# Substitutions in a minibinder against a DUF3231 protein

The target is a DUF3231 domain-containing protein from Lysinibacillus.

Target sequence: MLKENLASLPFQEIFKLWSQLSVNHGYIASSHAFFQHTRDKNLKMVILEFIQCLKEDNKQLTLLLQDSGVLAPTASLTASKIKLTDIRGKTIIHDSDISAILSMNIAASVIAVSQALEMATKKKHLTKYCELHMRYALLGAKLIELSQKKGWLLAPTQ

Starting minibinder sequence: MSFEEKLEEIAKLEPGMGDPKVLKKVEKALKELVKDEPDLKELFKGFEKEGKKEGSLEVALALMITNLRLLVAKANR

Predicted starting complex, target first:
């Protein structure tokens, strides 16, 4: 009966979803590195919320791909191979740099969730993507506000 | 009025949500709009809670309107 998970989205949409899983794994890995690096308590809380959102996002993407009869996530192993101690020990990354990268990643996640919402057909997936959309958008707004308060530059505004 | 028509009447108030009275009116109207649909009711409660917690209720209600429009558009396809 449900073995027809192969009744599926067009290939380009499946590729977008699969690619987003890989992107999200990368965001989780870089966000863990940012979390260990920053000493700002408020920035740590933003990073933690982003990681939580990304994990839920990947859970929903996996379910959506399973509905299309498509494979498992594989990207998380690549990030764990990077020797962050060598990089972190020799690289000075400021909170303003972390904030800028995080802001771009959150904005990209808002767009990606909107695209996944358009592709989803089951009601439970739709409401979960609506929740993720709101969480990412509010988190982005929170980061902008924090960065303005801290004097961190987020984007060229001229 | 249909769900979609009620939603669009509420959406007309969105530009004015900087006014606390308009904000409260939109909150009440959205709550009434989704009261009989359990999944949407739970979704709205989540938006309301997160918006109030972050001090961003105006943004959260705007996002709720946007998401309801997307769900209506999908249902009409």
């Amino acid at each position: 009966m449900l073995k027809e998970n192969l009744a599926s989205l067009p290939f380009q949409e499946i590729f977008k979803l699969w690619s987003q899983l890989s992107v999200n794994h990368g965001y989780i890995a870089s966000s863990h590195a940012f979390f260990q690096h920053t000493r700002d308590k408020n920035l740590k809380m933003v990073i933690l919320e982003f990681i939580q959102c990304l994990k839920e996002d990947n859970k929903q993407l996996t379910l959506l791909l399973q509905d299309s009869g498509v494979l498992a996530p594989t990207a998380s192993l690549t990030a764990s191979k990077i020797k962050l101690t060598d990089i972190r020990g020799k690289t000075i990354i400021h909170d303003s740099d972390i904030s800028a990268i995080l802001s771009m990643n959150i904005a990209a996640s808002v767009i990606a969730v909107s695209q996944a919402l358009e592709m989803a057909t089951k009601k439970k997936h739709l409401t979960k993507y609506c929740e993720l959309h709101m969480r990412y958008a509010l988190l982005g707004a929170k980061l902008i506000e924090l960065s303005q308060k801290k004097g961190w530059l987020l984007a060229p505004t001229q | 009025m249909s769900f979609e028509e009620k939603l669009e009447e509420i959406a007309k108030l969105e530009p004015g949500m900087g006014d606390p009275k308009v904000l409260k009116k939109v909150e009440k109207a959205l709550k009434e709009l989704v009261k009989d649909e359990p999944d949407l009711k739970e979704l709205f409660k989540g938006f309301e809670k997160e918006g109030k917690k972050e001090g961003s209720l105006e943004v959260a209600l705007a996002l709720m309107i946007t998401n309801l429009r997307l769900l209506v558009a999908k249902a009409n396809r």

Every structure and every effect described here is computed, and none is measured in a lab.

## K74L

What happens when K74, in the binder's fourth helix, becomes leucine?

Prediction: Computed binding goes down. In the parent, here the starting design, K74 hydrogen bonds to the backbone of target E118 and A120 and rests against target L126. Leucine's side chain cannot donate those bonds, which may explain the loss. The mutant has no reliable placement on the target, so its contacts are unknown, and K74 stays.

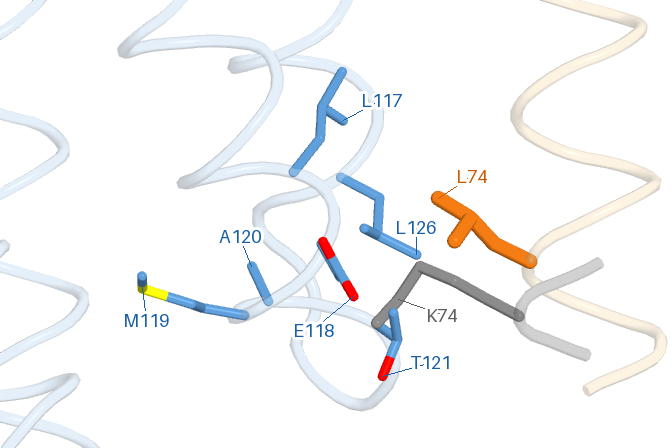
K74L near target E118, A120 and L126, with the old side chain gray, the new one orange and the target's residues blue. Only one of the repeated predictions is pictured each time, with dashes for its possible hydrogen bonds; the text counts only contacts that most of the models share.

## L71F

How does the binder fare with phenylalanine in place of L71, also in helix 4?

Prediction: This mutant is expected to be a weaker binder. L71 fits against target L126 and C130, and an aromatic ring may be too bulky for that space, although the mutant complex is too uncertain to show it. Leucine is retained.

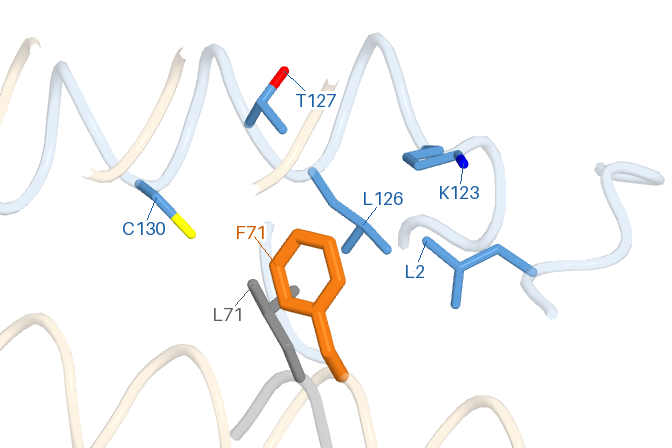
L71F beside target L126, T127 and C130.

## D39F

What follows from replacing D39, in the binder's third helix, with phenylalanine?

Prediction: The substitution is computed to be unfavorable and is dropped. D39 lies against target K123 and forms a salt bridge with it. No dependable binding mode emerges for the mutant, but losing the negative charge is a plausible cause.

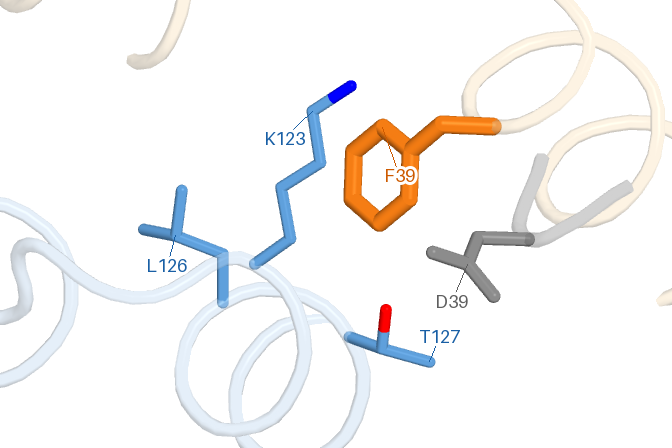
D39F with target K123, L126 and T127.

## K74Q and R77L

What is the joint effect of K74Q in helix 4 and R77L at the binder's C-terminus?

Prediction: Computed binding falls, and the parent stands. Glutamine is shorter than lysine and uncharged, so it may engage the backbone of target E118 and A120 less well. R77 only grazes target E118. The mutant's position on the target is unresolved, and the effects of the two substitutions cannot be separated.

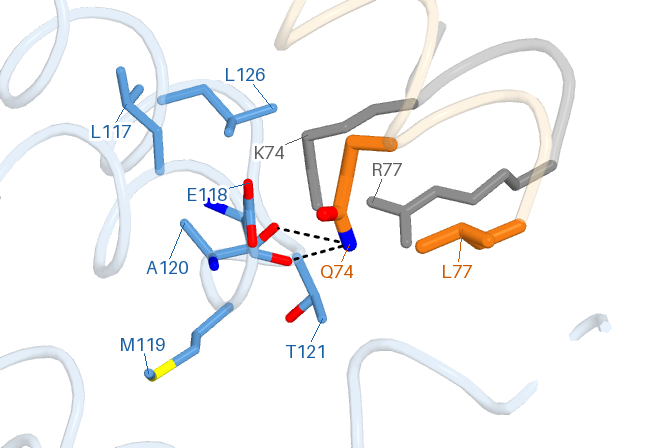
K74Q and R77L with target E118, A120 and L126.

## E37Y

How does tyrosine compare with glutamate at binder loop position 37?

Prediction: E37Y is expected to weaken binding, so it is not kept. E37 has no consistent contact with the target, and the mutant cannot be placed with confidence. The contacts do not explain this result.

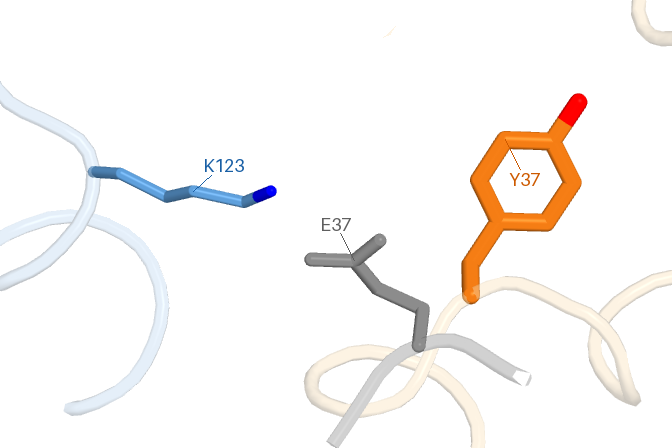
E37Y shown with target K123.

## N67I

What does isoleucine do in place of the binder's N67, in helix 4?

Prediction: The change is computed to be unfavorable, and N67 remains. Asparagine touches target C130 and hydrogen bonds to target H133. Isoleucine cannot make that bond and has a different shape. Either could matter in this parent, but there is no trustworthy model of the mutant complex to tell them apart.

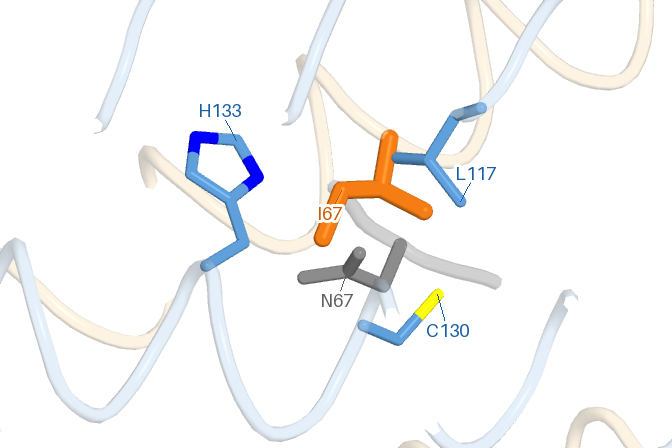
N67I among target L117, C130 and H133.

## D39L and R77V

How does the binder respond to D39L in helix 3 together with R77V at its tail?

Prediction: The double mutant is expected to be a weaker binder, and neither substitution is kept. Leucine cannot reproduce D39's salt bridge to target K123, while R77 has only a glancing contact with target E118 to lose. The missing charge would fit the D39F result, but the bound arrangement is uncertain and R77V may contribute.

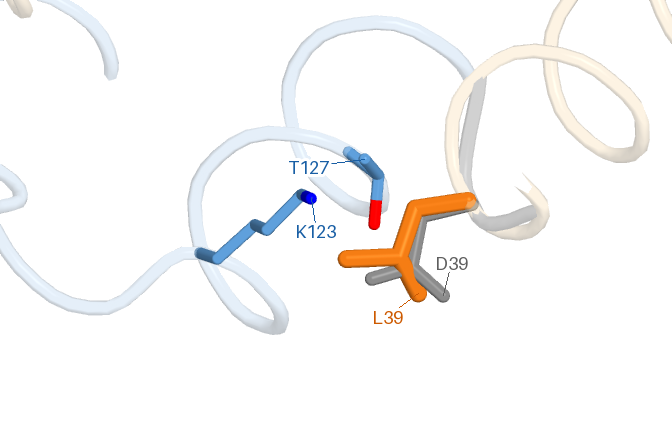
D39L laid onto the parent's pose, with target K123 and T127.

## L63Q

What results when L63, in the binder's helix 4, becomes glutamine?

Prediction: Computed binding goes down, leaving the parent in place. L63 sits against target M134 and A137. Glutamine's long side chain may hold its amide where it finds no good partner, though the mutant gives no clear complex in which to check this.

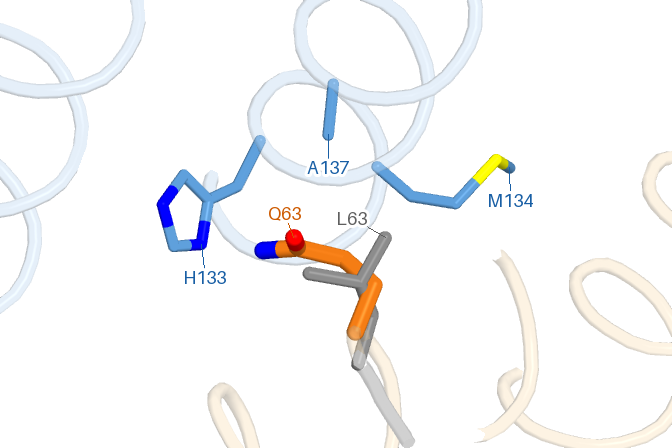
L63Q next to target H133, M134 and A137.

## L70M

What is the effect of exchanging the binder's L70, in helix 4, for methionine?

Prediction: The mutant is expected to be a much stronger binder. Leucine contacts target L117, whereas methionine keeps that contact and also reaches target H133. Its longer, unbranched and flexible side chain probably follows this surface more closely while remaining hydrophobic. The L70M mutant becomes the parent.

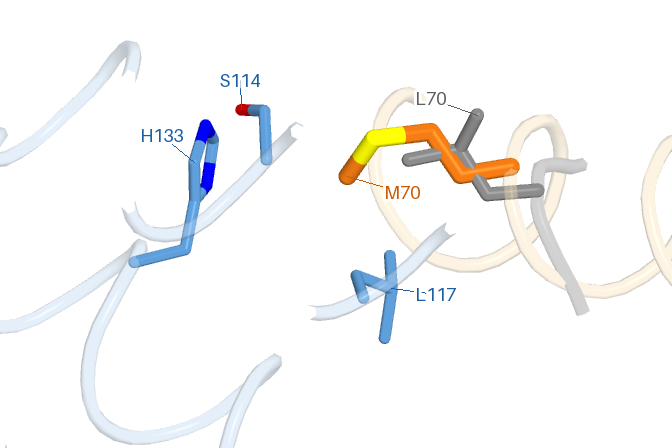
L70M with target S114, L117 and H133.

## G46K and S56N

How does this parent fare with G46K in helix 3 and S56N in the following loop?

Prediction: Computed binding goes up, and both substitutions are carried forward. G46 hardly meets target M134, but K46 lies along target E131 and forms a salt bridge with it. N56 brushes target L138, as serine does, and also target A141. Two like-charge pairs appear as well: binder K46 near target K128, and binder E54 near target E49. The new salt bridge is a plausible source of the gain, but neither substitution is tested alone.

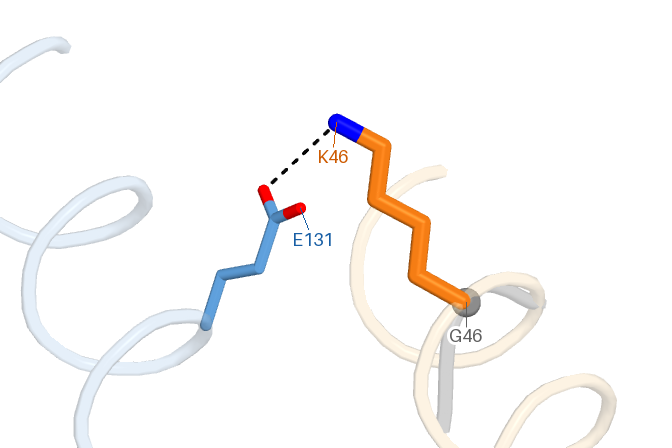
G46K beside target E131.

## L63S

What happens when serine takes the place of the binder's L63?

Prediction: The substitution is computed to be favorable and joins the parent. Leucine at this stage touches target M134, A137 and L138. Serine keeps the M134 contact and hydrogen bonds to target H133 and the backbone of M134. Its short side chain may position a polar group where the longer glutamine, tried in an earlier parent, cannot.

Other contacts shift too. Binder V59 gains target A137, binder E54 gains target L138, and binder D39 recovers its salt bridge to target K123. Binder K46 is no longer close to target K128, while binder N67 loses its hydrogen bond to target H133. The benefit may therefore be spread across the interface.

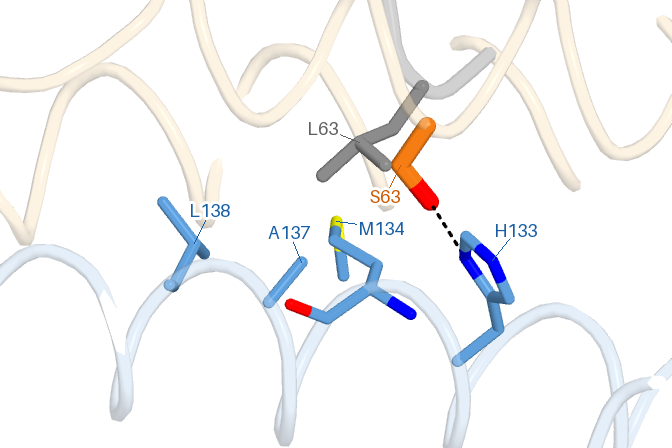
L63S with target H133, M134, A137 and L138.

## G51E

How does glutamate do in place of G51, in the binder's helix 3?

Prediction: Computed binding drops sharply, so glycine stays. G51 just skims target L138, and E51 just skims target M134. Such faint contacts do not account for so large an effect. One possibility is that a charged side chain here disturbs how the binder's helices sit together.

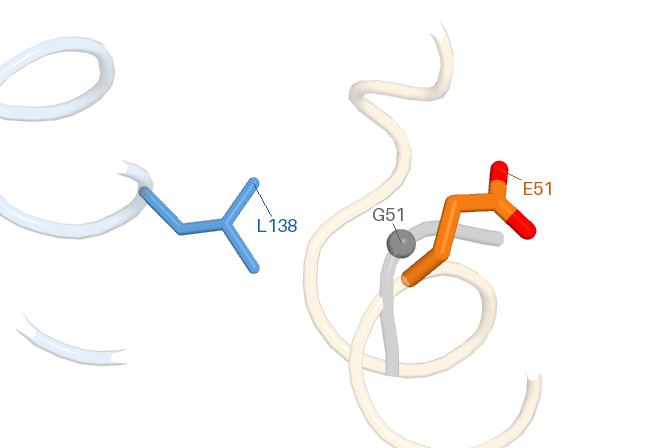
G51E near target L138.

## N67V

What does valine do at binder position 67?

Prediction: Computed binding is about the same, and the parent keeps N67. Both side chains touch target C130 and H133. Valine adds target L117, and binder K74 gains a contact with target E118, with no clear benefit. In this parent N67 already lacks its hydrogen bond to H133, which may be why valine is tolerated while isoleucine in the starting design is not.

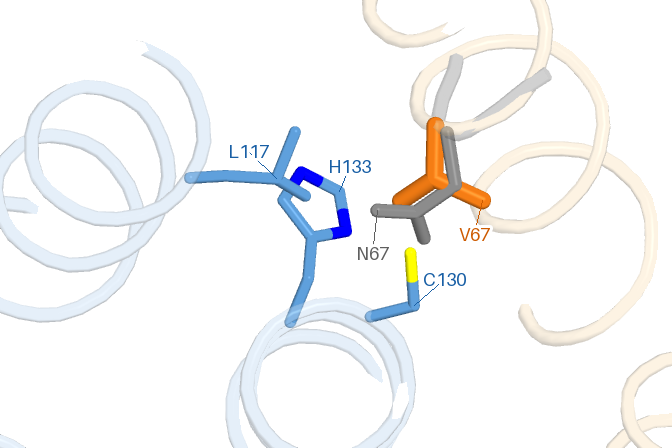
N67V among target L117, C130 and H133.

## L43F and E54K

What comes of combining L43F and E54K, both in the binder's helix 3?

Prediction: The pair is computed to be unfavorable and is set aside. L43 nestles against target C130 and E131, but F43 makes no lasting contact, and binder L71 also loses target C130. K54 still touches target L138, but trades glutamate's salt bridge with target K142 for one with target E49, removing a like-charge pairing. Poorer packing around C130 may be the cost, although the charge reversal could share the blame.

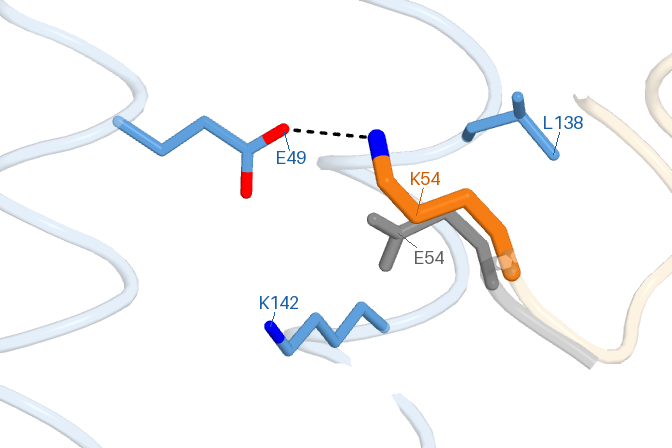
E54K with target E49, L138 and K142.

## N67F

How does phenylalanine compare with asparagine at binder position 67?

Prediction: This mutant is expected to be a far weaker binder, and N67 stays. The ring keeps target C130 and reaches target L117 and L126, but gives up target H133. Binder M70 loses target S114, and binder L71 loses both L126 and C130. Binder K74 gains a hydrogen bond to the backbone of target L117 and a contact with target E118, apparently too little to compensate. Since valine is tolerated, the likely problem is bulk that displaces neighboring side chains.

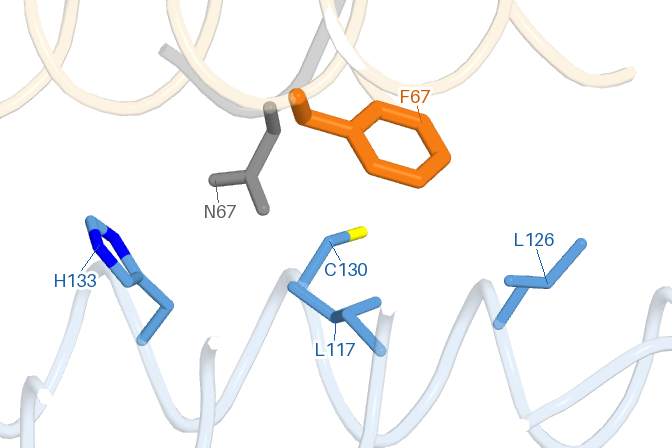
N67F with target L117, L126, C130 and H133.

## S63I

What happens when the binder's S63 becomes isoleucine?

Prediction: The substitution is computed to be roughly neutral, so serine is kept. Isoleucine gives up serine's hydrogen bonds and instead lies against target H133, M134 and A137. Binder N67 switches from packing against H133 to hydrogen bonding with it, binder M70 and K74 pick up target E118, and binder L71 loses target C130. The gains and losses seem to balance, suggesting that this site can be filled in either a polar or a nonpolar way.

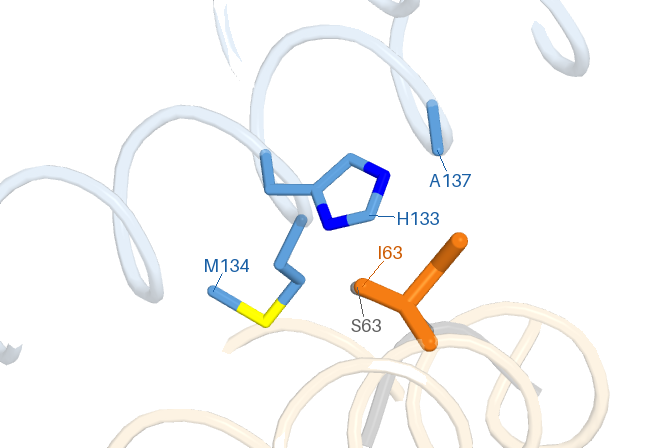
S63I next to target H133, M134 and A137.

## The resulting design and what the target favors

The best design carries G46K, S56N, L63S and L70M, and is expected to be a much stronger binder than the starting one.

Final sequence: MSFEEKLEEIAKLEPGMGDPKVLKKVEKALKELVKDEPDLKELFKKFEKEGKKEGNLEVALASMITNLRMLVAKANR

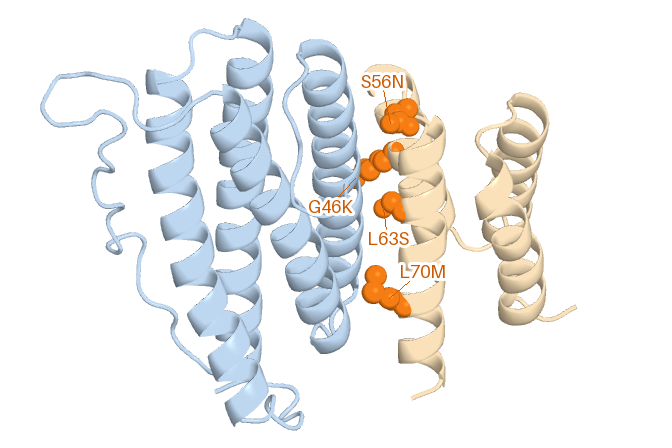
The whole final complex, with the target pale blue, the binder pale orange and the side chains that differ from the start as orange spheres.

The predictions favor a binder whose helices 3 and 4 cover a largely nonpolar strip of the target, made up of L117, L126, C130, M134, A137 and L138. Binder L43, F47, V59, A60, M70 and L71 supply the hydrophobic side chains, and methionine in place of leucine at 70 gives the clearest computed gain. Near target H133, binder position 63 does about equally well with serine or isoleucine, and less well with leucine or glutamine. Position 67 suits a compact residue: asparagine or, in the final background, valine.

Around this strip, the favored design pairs binder D39 with target K123, binder K46 with target E131 and binder E54 with target K142, although the last two pairs are never tested in isolation. Binder K74 holds the target backbone at E118 and A120.

The predictions argue against aromatic rings at binder positions 67 and 71, and possibly 43. They also disfavor uncharged replacements for D39 or K74, glutamate at 51 and, in the starting background, isoleucine at 67 or tyrosine at 37.